# Designing a minibinder against purine-nucleoside phosphorylase

The target is purine-nucleoside phosphorylase from Hydrogenedentes bacterium.

Target sequence: MANITLCIITGSGINLKGALDLYFSEEPFSNLFPTFKCDVKGHEYKVIKGLIGNIPTILCSGRIHAYEGFKWEDFRKFLETFKELDVTHILSLNAVGSLNYKLRVPSFSLVEEITPIHYIKFPLNNNLKPNWQIVTNLPKVKYIWVTGPSYETKSELRLFRQLGGDVIGMSGAPELYWAIQLGYKIAMFSCITNYCFNDFPLTHDEVVRNASEATREFTPHLREIIINLSQI

Starting binder sequence: MDNEDFFALIGSILRSSGLGLDDEDLKEFLSKRGKKLPSTEDLSYEDFKKFYEKEYDIEISDEDLKDYFDRAKKIYKEIKQ

Modelled complex:
């Protein structure tokens, strides 16, 4: 009988506390990560423990990004910490912009593959695929990873679409890489909060509102996926 | 266009990594990401300079920008052969 402990990593606007069937405890993110200086607007920086169904679940509301100045080793330490909590499975949830008008905003999609673009400062020279295969009717997307913090120019966005990208985000590649290297089962869902080619970018509050709306719609589906883990 | 795709590729990496890229790093990057782009024989520094100044706020001297472009163009053409 395999023991499954799930960690769900979230950012701005993606609040899954209501998905818990049982709540056990809550502590500041800084308790687990005392050397990380994190102040990304919209991130709650909390770690919540509970159950979804009978699956021990850790909701990690907060993460680190390259644009915050974190180094490759910091991402390894971020993911290694969950091994100390006996985590076996990771769901990485993140916000992205869409390069593809066929994808509904706001909504969640399953990440099929990540193409890192700004990889020279990181040893990310290959595309990455999640190693946890999830059966879902959600759209599957190809994720372009960039370091941030600046949004891409229209010419860069056109290039990334021509390279096959559906969505663009700033968080996915280091998490996927290190989760696989450390032996986790990882899947990734991206919350599409805006279209990248619109003339006016959304404000941060609008991005958070869109993420919250999509999360409310997505939560029952995510719960079903997680509850069914015990049936493997 | 094809030329603008190449300009966006090398402009994006210049913005993220700076002028300190050596030729081996640039070759690896262009080999991995540039192969899917159509080749073009008519890559012009003047066109890249106009593209760069339109797309980015970061100031780089004309001499340094031209040196970067010439290195990237040479490597790109070698890869596409």
């Amino acid at each position: 009988m395999a023991n499954i402990t799930l960690c769900i990593i979230t950012g701005s606007g993606i609040n899954l506390k209501g998905a818990l069937d049982l709540y056990f405890s809550e502590e500041p993110f800084s308790n687990l990560f005392p050397t990380f200086k994190c102040d990304v607007k919209g991130h709650e920086y909390k770690v919540i423990k509970g159950l979804i169904g009978n699956i021990p679940t850790i909701l990690c509301s907060g993460r680190i990004h390259a644009y915050e100045g974190f180094k490759w080793e910091d991402f390894r330490k971020f993911l290694e910490t969950f091994k100390e909590l006996d985590v076996t499975h990771i769901l990485s949830l993140n916000a992205v912009g869409s390069l593809n008008y066929k994808l509904r905003v706001p909504s969640f999609s399953l990440v099929e593959e990540i193409t890192p673009i700004h990889y020279i400062k990181f040893p990310l020279n290959n595309n990455l695929k999640p190693n946890w295969q999830i059966v879902t009717n959600l759209p599957k997307v190809k994720y372009i990873w960039v370091t941030g913090p600046s949004y891409e120019t229209k010419s860069e966005l056109r290039l990334f679409r021509q390279l096959g990208g559906d969505v663009i985000g700033m968080s996915g590649a280091p998490e996927l890489y290190w989760a696989i290297q450390l032996g986790y089962k990882i899947a990734m869902f991206s919350c599409i909060t805006n279209y990248c080619f619109n003339d006016f970018p959304l404000t941060h509050d609008e991005v958070v509102r869109n993420a919250s709306e999509a999360t409310r719609e997505f939560t029952p589906h995510l719960r079903e996926i997680i509850i069914n883990l015990s049936q493997i | 266009m094809d030329n603008e795709d190449f300009f966006a590729l090398i402009g994006s990496i210049l913005r993220s990594s700076g002028l300190g890229l050596d030729d081996e790093d640039l070759k690896e990057f262009l080999s991995k990401r540039g192969k899917k782009l159509p080749s073009t024989e008519d890559l012009s520094y003047e066109d890249f300079k106009k593209f760069y100044e339109k797309e980015y706020d970061i100031e780089i001297s004309d001499e340094d920008l031209k040196d970067y472009f010439d290195r990237a163009k040479k490597i790109y053409k070698e890869i596409k052969q």

All structures and effects described here are computer predictions, and none has been confirmed by experiment.

## Trial 1

Q: What does S to D at position 12, in the binder's first helix, do?

A: It is predicted to be severely damaging. The serine hydrogen-bonds to target H118 and rests against target E156. With aspartate, the binder cannot be placed reliably, perhaps because a negative charge beside E156 is repelled. The starting design remains the reference.

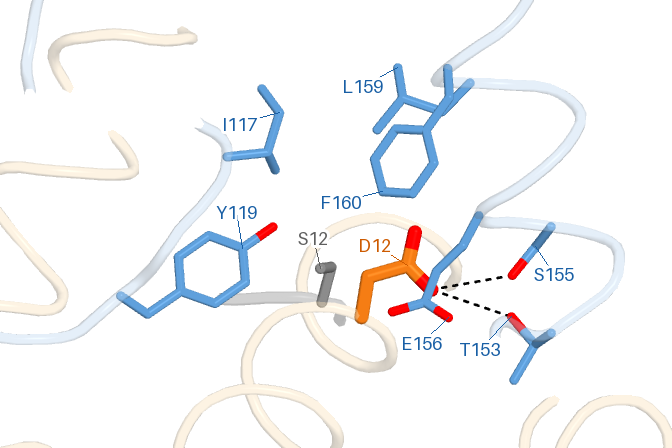
S to D at position 12 near target E156 and L159, with the old side chain gray, the new one orange and target residues blue. These views use one predicted model apiece and draw its polar contacts as dashes; a bond that most other predictions lack is treated as absent in the text.

## Trial 2

Q: How does R to Y at position 33, in the second helix, fare?

A: This design is predicted to bind much more tightly. The arginine touches target T115 and hydrogen-bonds to the backbone of target P116. Tyrosine keeps the first contact and trades the second for packing against target I117. A ring probably suits this largely nonpolar patch, enough to outweigh lost hydrogen bonds to target N125 and N126. This becomes the reference.

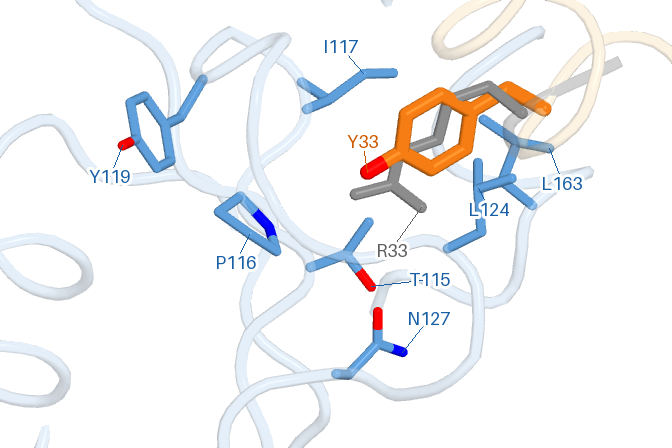
R to Y at position 33, with target T115, P116 and I117.

## Trial 3

Q: What follows from L to F at position 9, in the first helix?

A: The predicted effect is strongly negative. Leucine lies against target L159, and phenylalanine also reaches target I117. However, binder S12 loses its hydrogen bonds to target H118 and E156, suggesting that the larger ring disturbs the seating of the helix. The leucine stays.

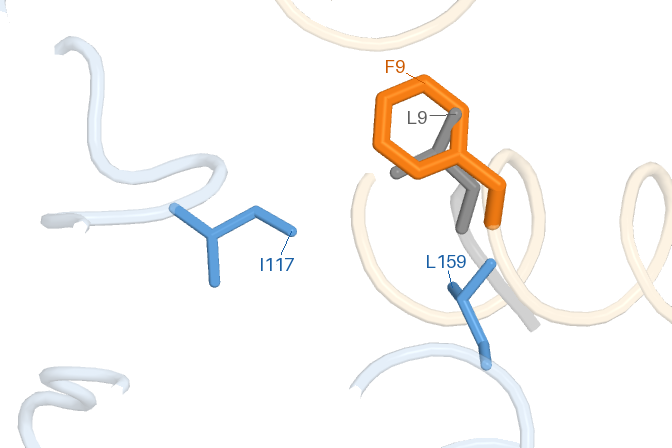
L to F at position 9, with target I117 and L159.

## Trial 4

Q: What about R to Q at position 15, in the first helix, with F to V at position 51, in the third?

A: The pair is expected to give a much weaker binder and is dropped. Arginine grazes target S150, while glutamine finds no lasting partner. Phenylalanine covers target S155, which the smaller valine scarcely reaches. Binder A8 and Y56 also lose packing against target E156. Either mutation, or both, could be responsible.

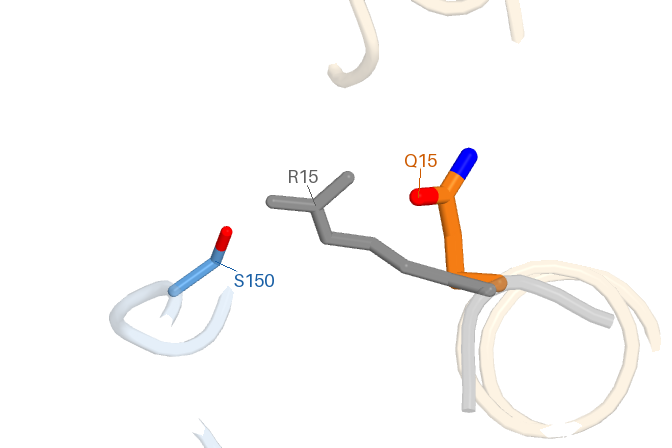
R to Q at position 15, with target S150.

## Trial 5

Q: And R to L at position 15, on its own?

A: It is predicted to be very damaging, and no dependable binding arrangement emerges. The arginine's faint contact with target S150 hardly explains so large an effect, though a nonpolar side chain may be ill suited to this polar edge. The reference is unchanged.

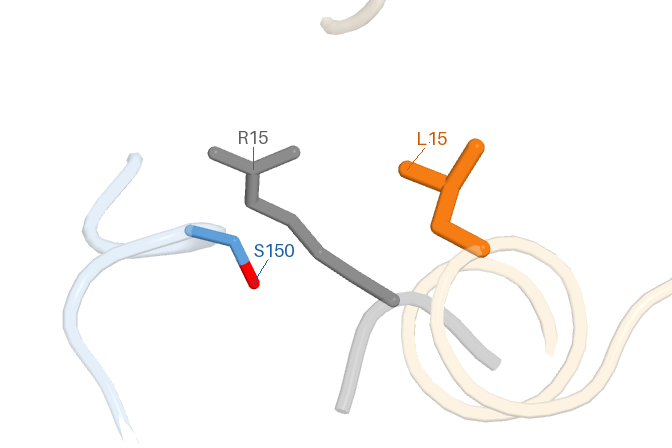
R to L at position 15, with target S150.

## Trial 6

Q: How does Y to N at position 56, in a binder loop, affect binding?

A: The variant is predicted to bind more weakly. Tyrosine lies against target T153 and E156 and hydrogen-bonds to the latter, whereas asparagine only brushes T153. The shorter side chain seems unable to replace the ring's surface or the hydroxyl's reach, so tyrosine is kept.

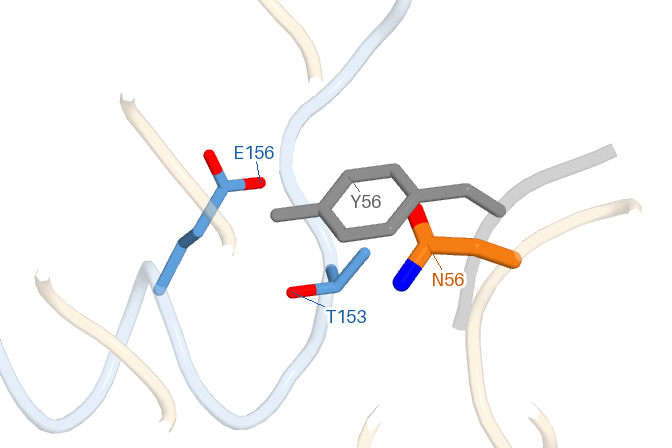
Y to N at position 56, with target T153 and E156.

## Trial 7

Q: What happens with S to H at position 12?

A: A much weaker binder is expected. Histidine still hydrogen-bonds to target E156 and adds contacts with target Y119 and F160, but the bond to target H118 is gone. Binder I13 and S16 also move from H118 to Y119. Taken with the aspartate result, this suggests a site suited to a small, neutral hydrogen-bonding residue. Serine stays.

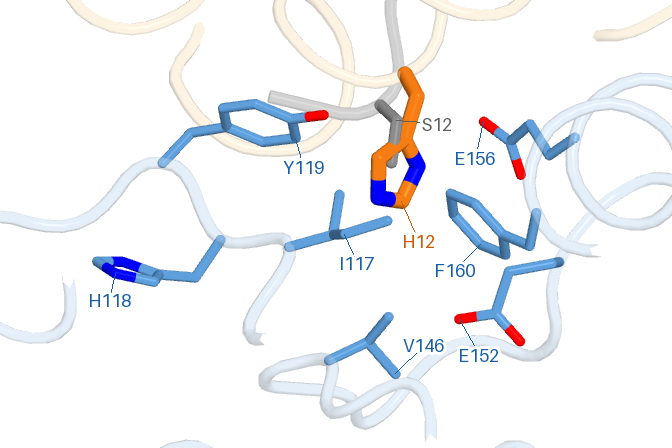
S to H at position 12, with target H118, Y119, E156 and F160.

## Trial 8

Q: What comes of D to V at position 5 with A to I at position 8, both in the first helix?

A: The predicted effect is sharply negative, and neither is kept. Aspartate lightly touches target L159 and Q162, and valine only L159. Isoleucine meets the same target residues as alanine: S155, E156 and L159. Its bulk may push the binder outward, since binder F51 loses target S155 and binder K36 loses target L163, but the two mutations cannot be judged separately.

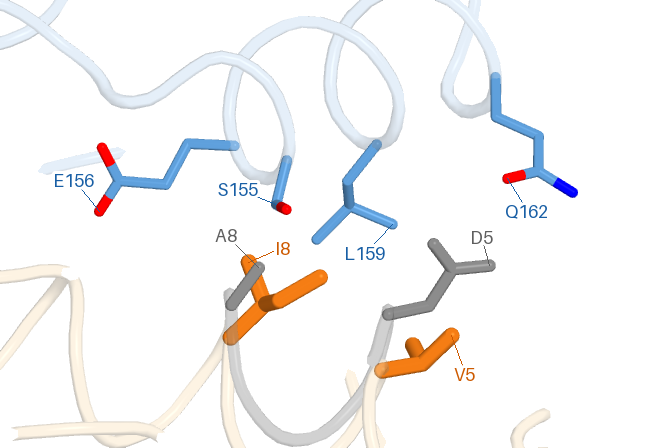
A to I at position 8 and D to V at position 5, with target S155, E156, L159 and Q162.

## Trial 9

Q: How does L to Y at position 37, in the loop after the second helix, turn out?

A: It is predicted to be damaging. Both side chains make only glancing contact with target L159, so the ring adds little there, while neighbouring binder K36 loses its contact with target L163. The replacement may unsettle the loop, and the reference stands.

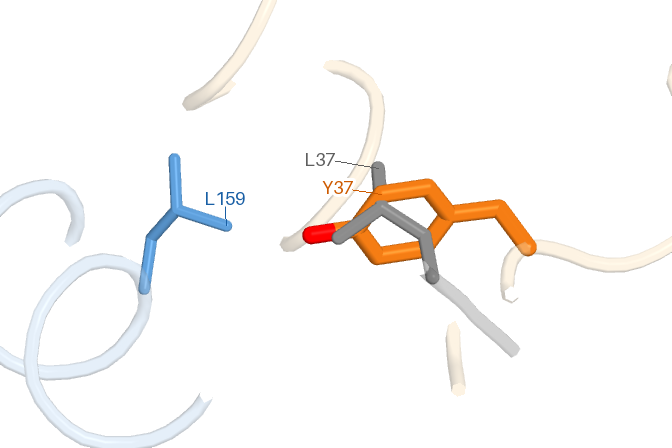
L to Y at position 37, with target L159.

## Trial 10

Q: What does L to V at position 9 do?

A: This variant is predicted to bind far more weakly and is set aside. Valine still meets target L159, but the binder shifts: its A8 loses target E156 and L159, and its S12 loses the bond to target H118. With both a larger and a smaller residue faring badly, leucine's shape appears to position the helix.

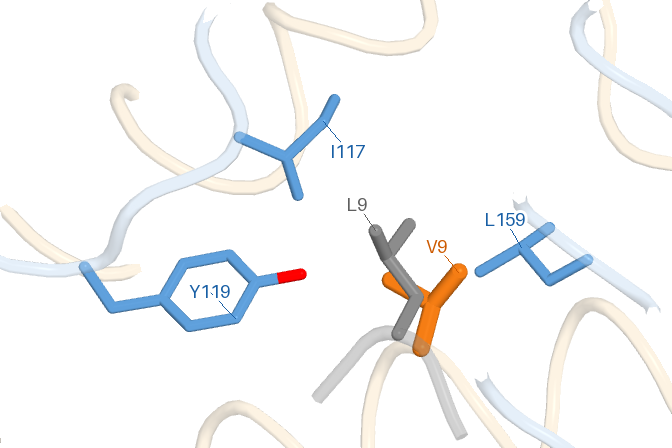
L to V at position 9, with target I117, Y119 and L159.

## Trial 11

Q: What is the effect of S to E at position 31, in the second helix?

A: It is predicted to be tolerated, with essentially no change. Serine just skims target L124, and glutamate makes no persistent contact, so the position probably contributes little to the interface. The reference keeps its serine.

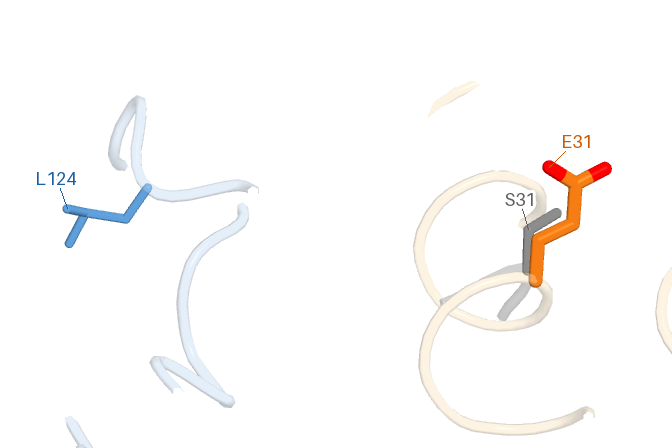
S to E at position 31, with target L124.

## Trial 12

Q: What about S to N at position 17, in the first helix, with D to T at position 25, in the second?

A: Together they are predicted to be highly damaging and are discarded. The serine grazes target I120, while the aspartate rests against it and forms a salt bridge with target K121. Neither replacement holds these contacts, and binder I13 loses target H118 and I120. The missing charge pair is a plausible cause, though it is not tested alone.

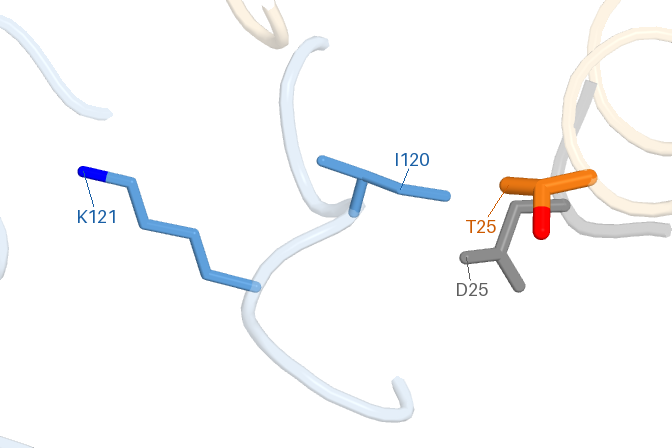
D to T at position 25, with target I120 and K121.

## Trial 13

Q: How does the binder fare with D to L at position 5 and I to V at position 79, in the fourth helix?

A: The combination is predicted to be advantageous. Where aspartate only brushes target L159 and Q162, leucine settles against both and against target R158. Binder K36 and P38 also gain contacts with Q162. Position 79 stays clear of the target with either residue, so added nonpolar packing at position 5 is the likelier explanation, although no variant isolates it. Both mutations enter the reference.

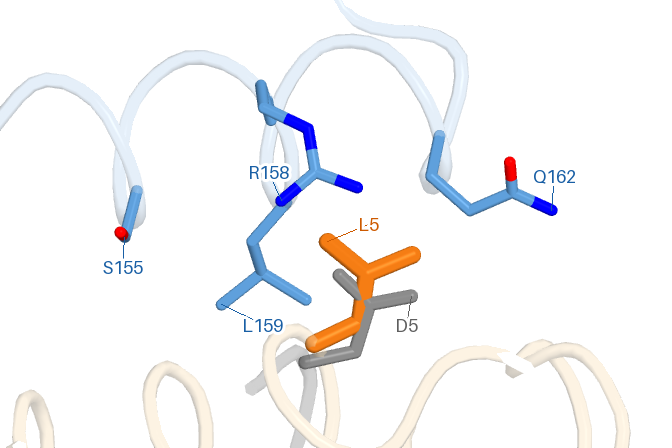
D to L at position 5, with target R158, L159 and Q162.

## Trial 14

Q: What follows from P to S at position 38, in the loop after the second helix?

A: The predicted effect is negative. Proline's ring sits against target Q162, and serine gives up that contact. Proline also restricts the backbone, so its removal may loosen the loop. It is retained.

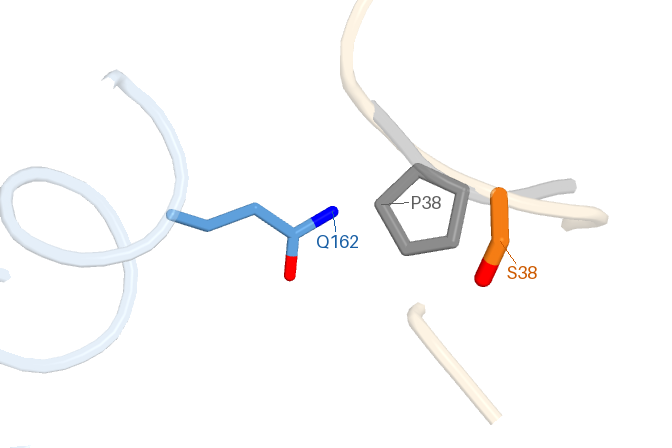
P to S at position 38, with target Q162.

## Trial 15

Q: What happens with S to L at position 17 and Y to D at position 56?

A: The design is expected to be a far weaker binder and is not adopted. Leucine keeps serine's contact with target I120 and adds target K121. Aspartate loses tyrosine's packing and hydrogen bond to target E156, whose charge may repel it. The asparagine result makes position 56 a reasonable suspect, but position 17 could contribute.

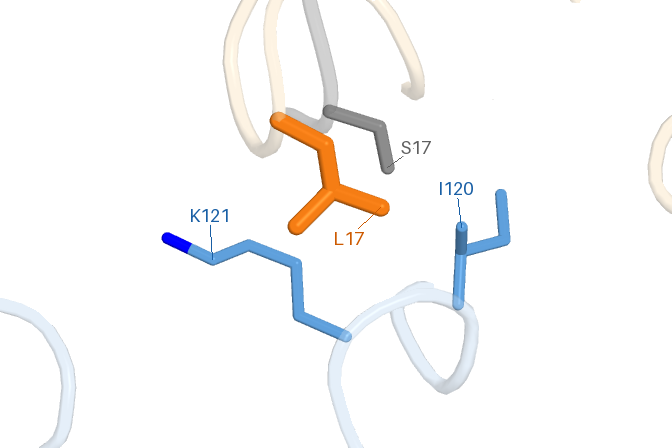
S to L at position 17, with target I120 and K121.

## Trial 16

Q: And L to M at position 37?

A: It is predicted to bind more weakly. Methionine makes fuller contact with target L159 than leucine does, yet binder K36 and P38 lose their hold on target Q162. As with tyrosine, the cost appears at neighbouring residues, suggesting that leucine helps shape this loop. It stays.

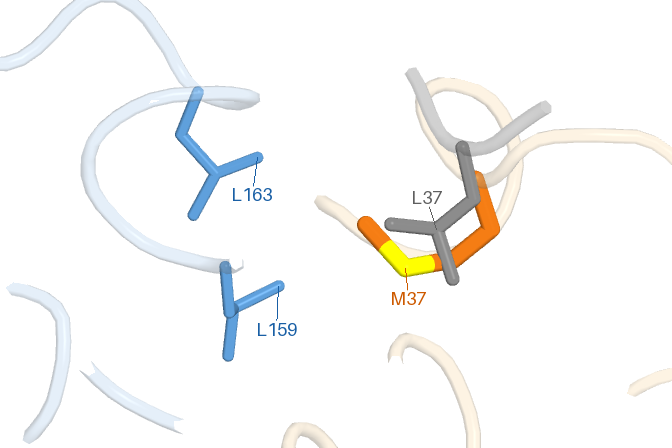
L to M at position 37, with target L159 and L163.

## Trial 17

Q: What does F to Y at position 29, in the second helix, do?

A: The predicted effect is positive. Phenylalanine lies against target I117 and Y119, with a backbone hydrogen bond to Y119. Tyrosine instead lies against target I117 and I120 and hydrogen-bonds to the backbone of I117. The hydroxyl probably anchors the ring while preserving nonpolar packing. This becomes the reference.

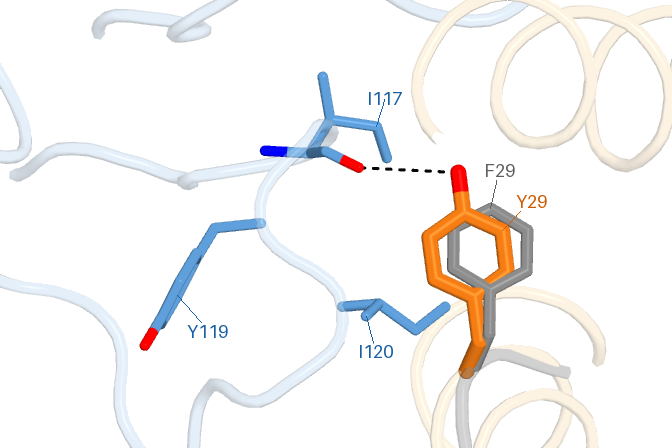
F to Y at position 29, with target I117, Y119 and I120.

## Trial 18

Q: How does R to H at position 15 fare?

A: It is predicted to be tolerated, leaving binding about the same. Arginine skims target S150, Y151 and E156, and histidine only S150. Binder S16 gains a hydrogen bond to the target, while binder Y29 and K32 lose theirs. A positive charge seems dispensable here, although the contacts do not explain why histidine fares better than leucine. Arginine is kept.

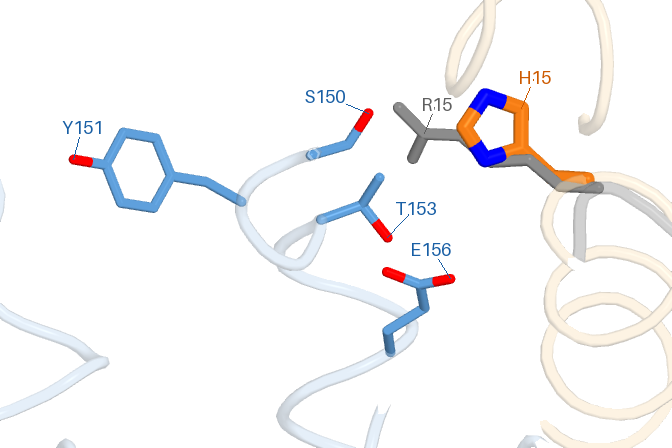
R to H at position 15, with target S150, Y151 and E156.

## The final design

The best design comes from trial 17. It carries D to L at position 5, F to Y at position 29, R to Y at position 33 and I to V at position 79. It is predicted to bind much more tightly than the starting design, with a confidently modelled interface.

Final binder sequence: MDNELFFALIGSILRSSGLGLDDEDLKEYLSKYGKKLPSTEDLSYEDFKKFYEKEYDIEISDEDLKDYFDRAKKIYKEVKQ

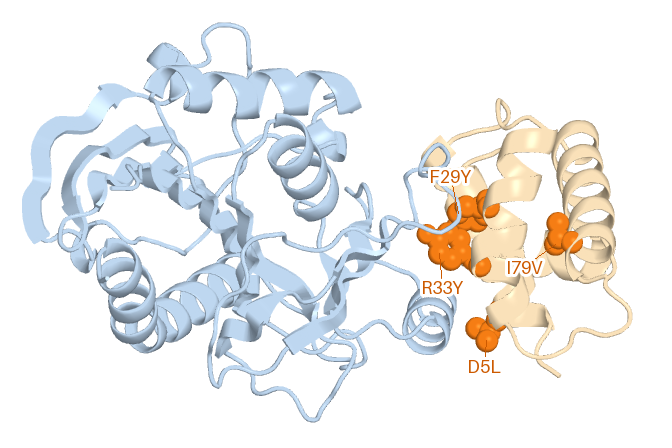
The final complex, with the target pale blue, the binder pale orange and side chains that differ from the start as orange spheres.

## What this target wants from a binder

The predictions favor a closely fitted first helix against target S155, E156 and L159. That means leucine at binder position 9 and a small, neutral serine at 12, bonding to target H118 and E156. Leucine at 5 and alanine at 8 also look suitable, though both are tested only in paired mutations.

Along target T115 to I120, the predictions favor tyrosines at binder positions 29 and 33, with position 33 giving the largest gain. Binder Y56 supplies a ring and a hydrogen bond at target E156, while binder L37 and P38 appear to support the contact with target Q162. The modelled interface also pairs binder D2 and E4 with target R158, and binder D25 with target K121.

The changes to avoid, on these predictions, are charge or bulk at binder position 12, a larger or smaller residue at 9, leucine at 15, short polar residues at 56, and substitutions at 37 and 38. A new contact is not enough when it displaces those around it.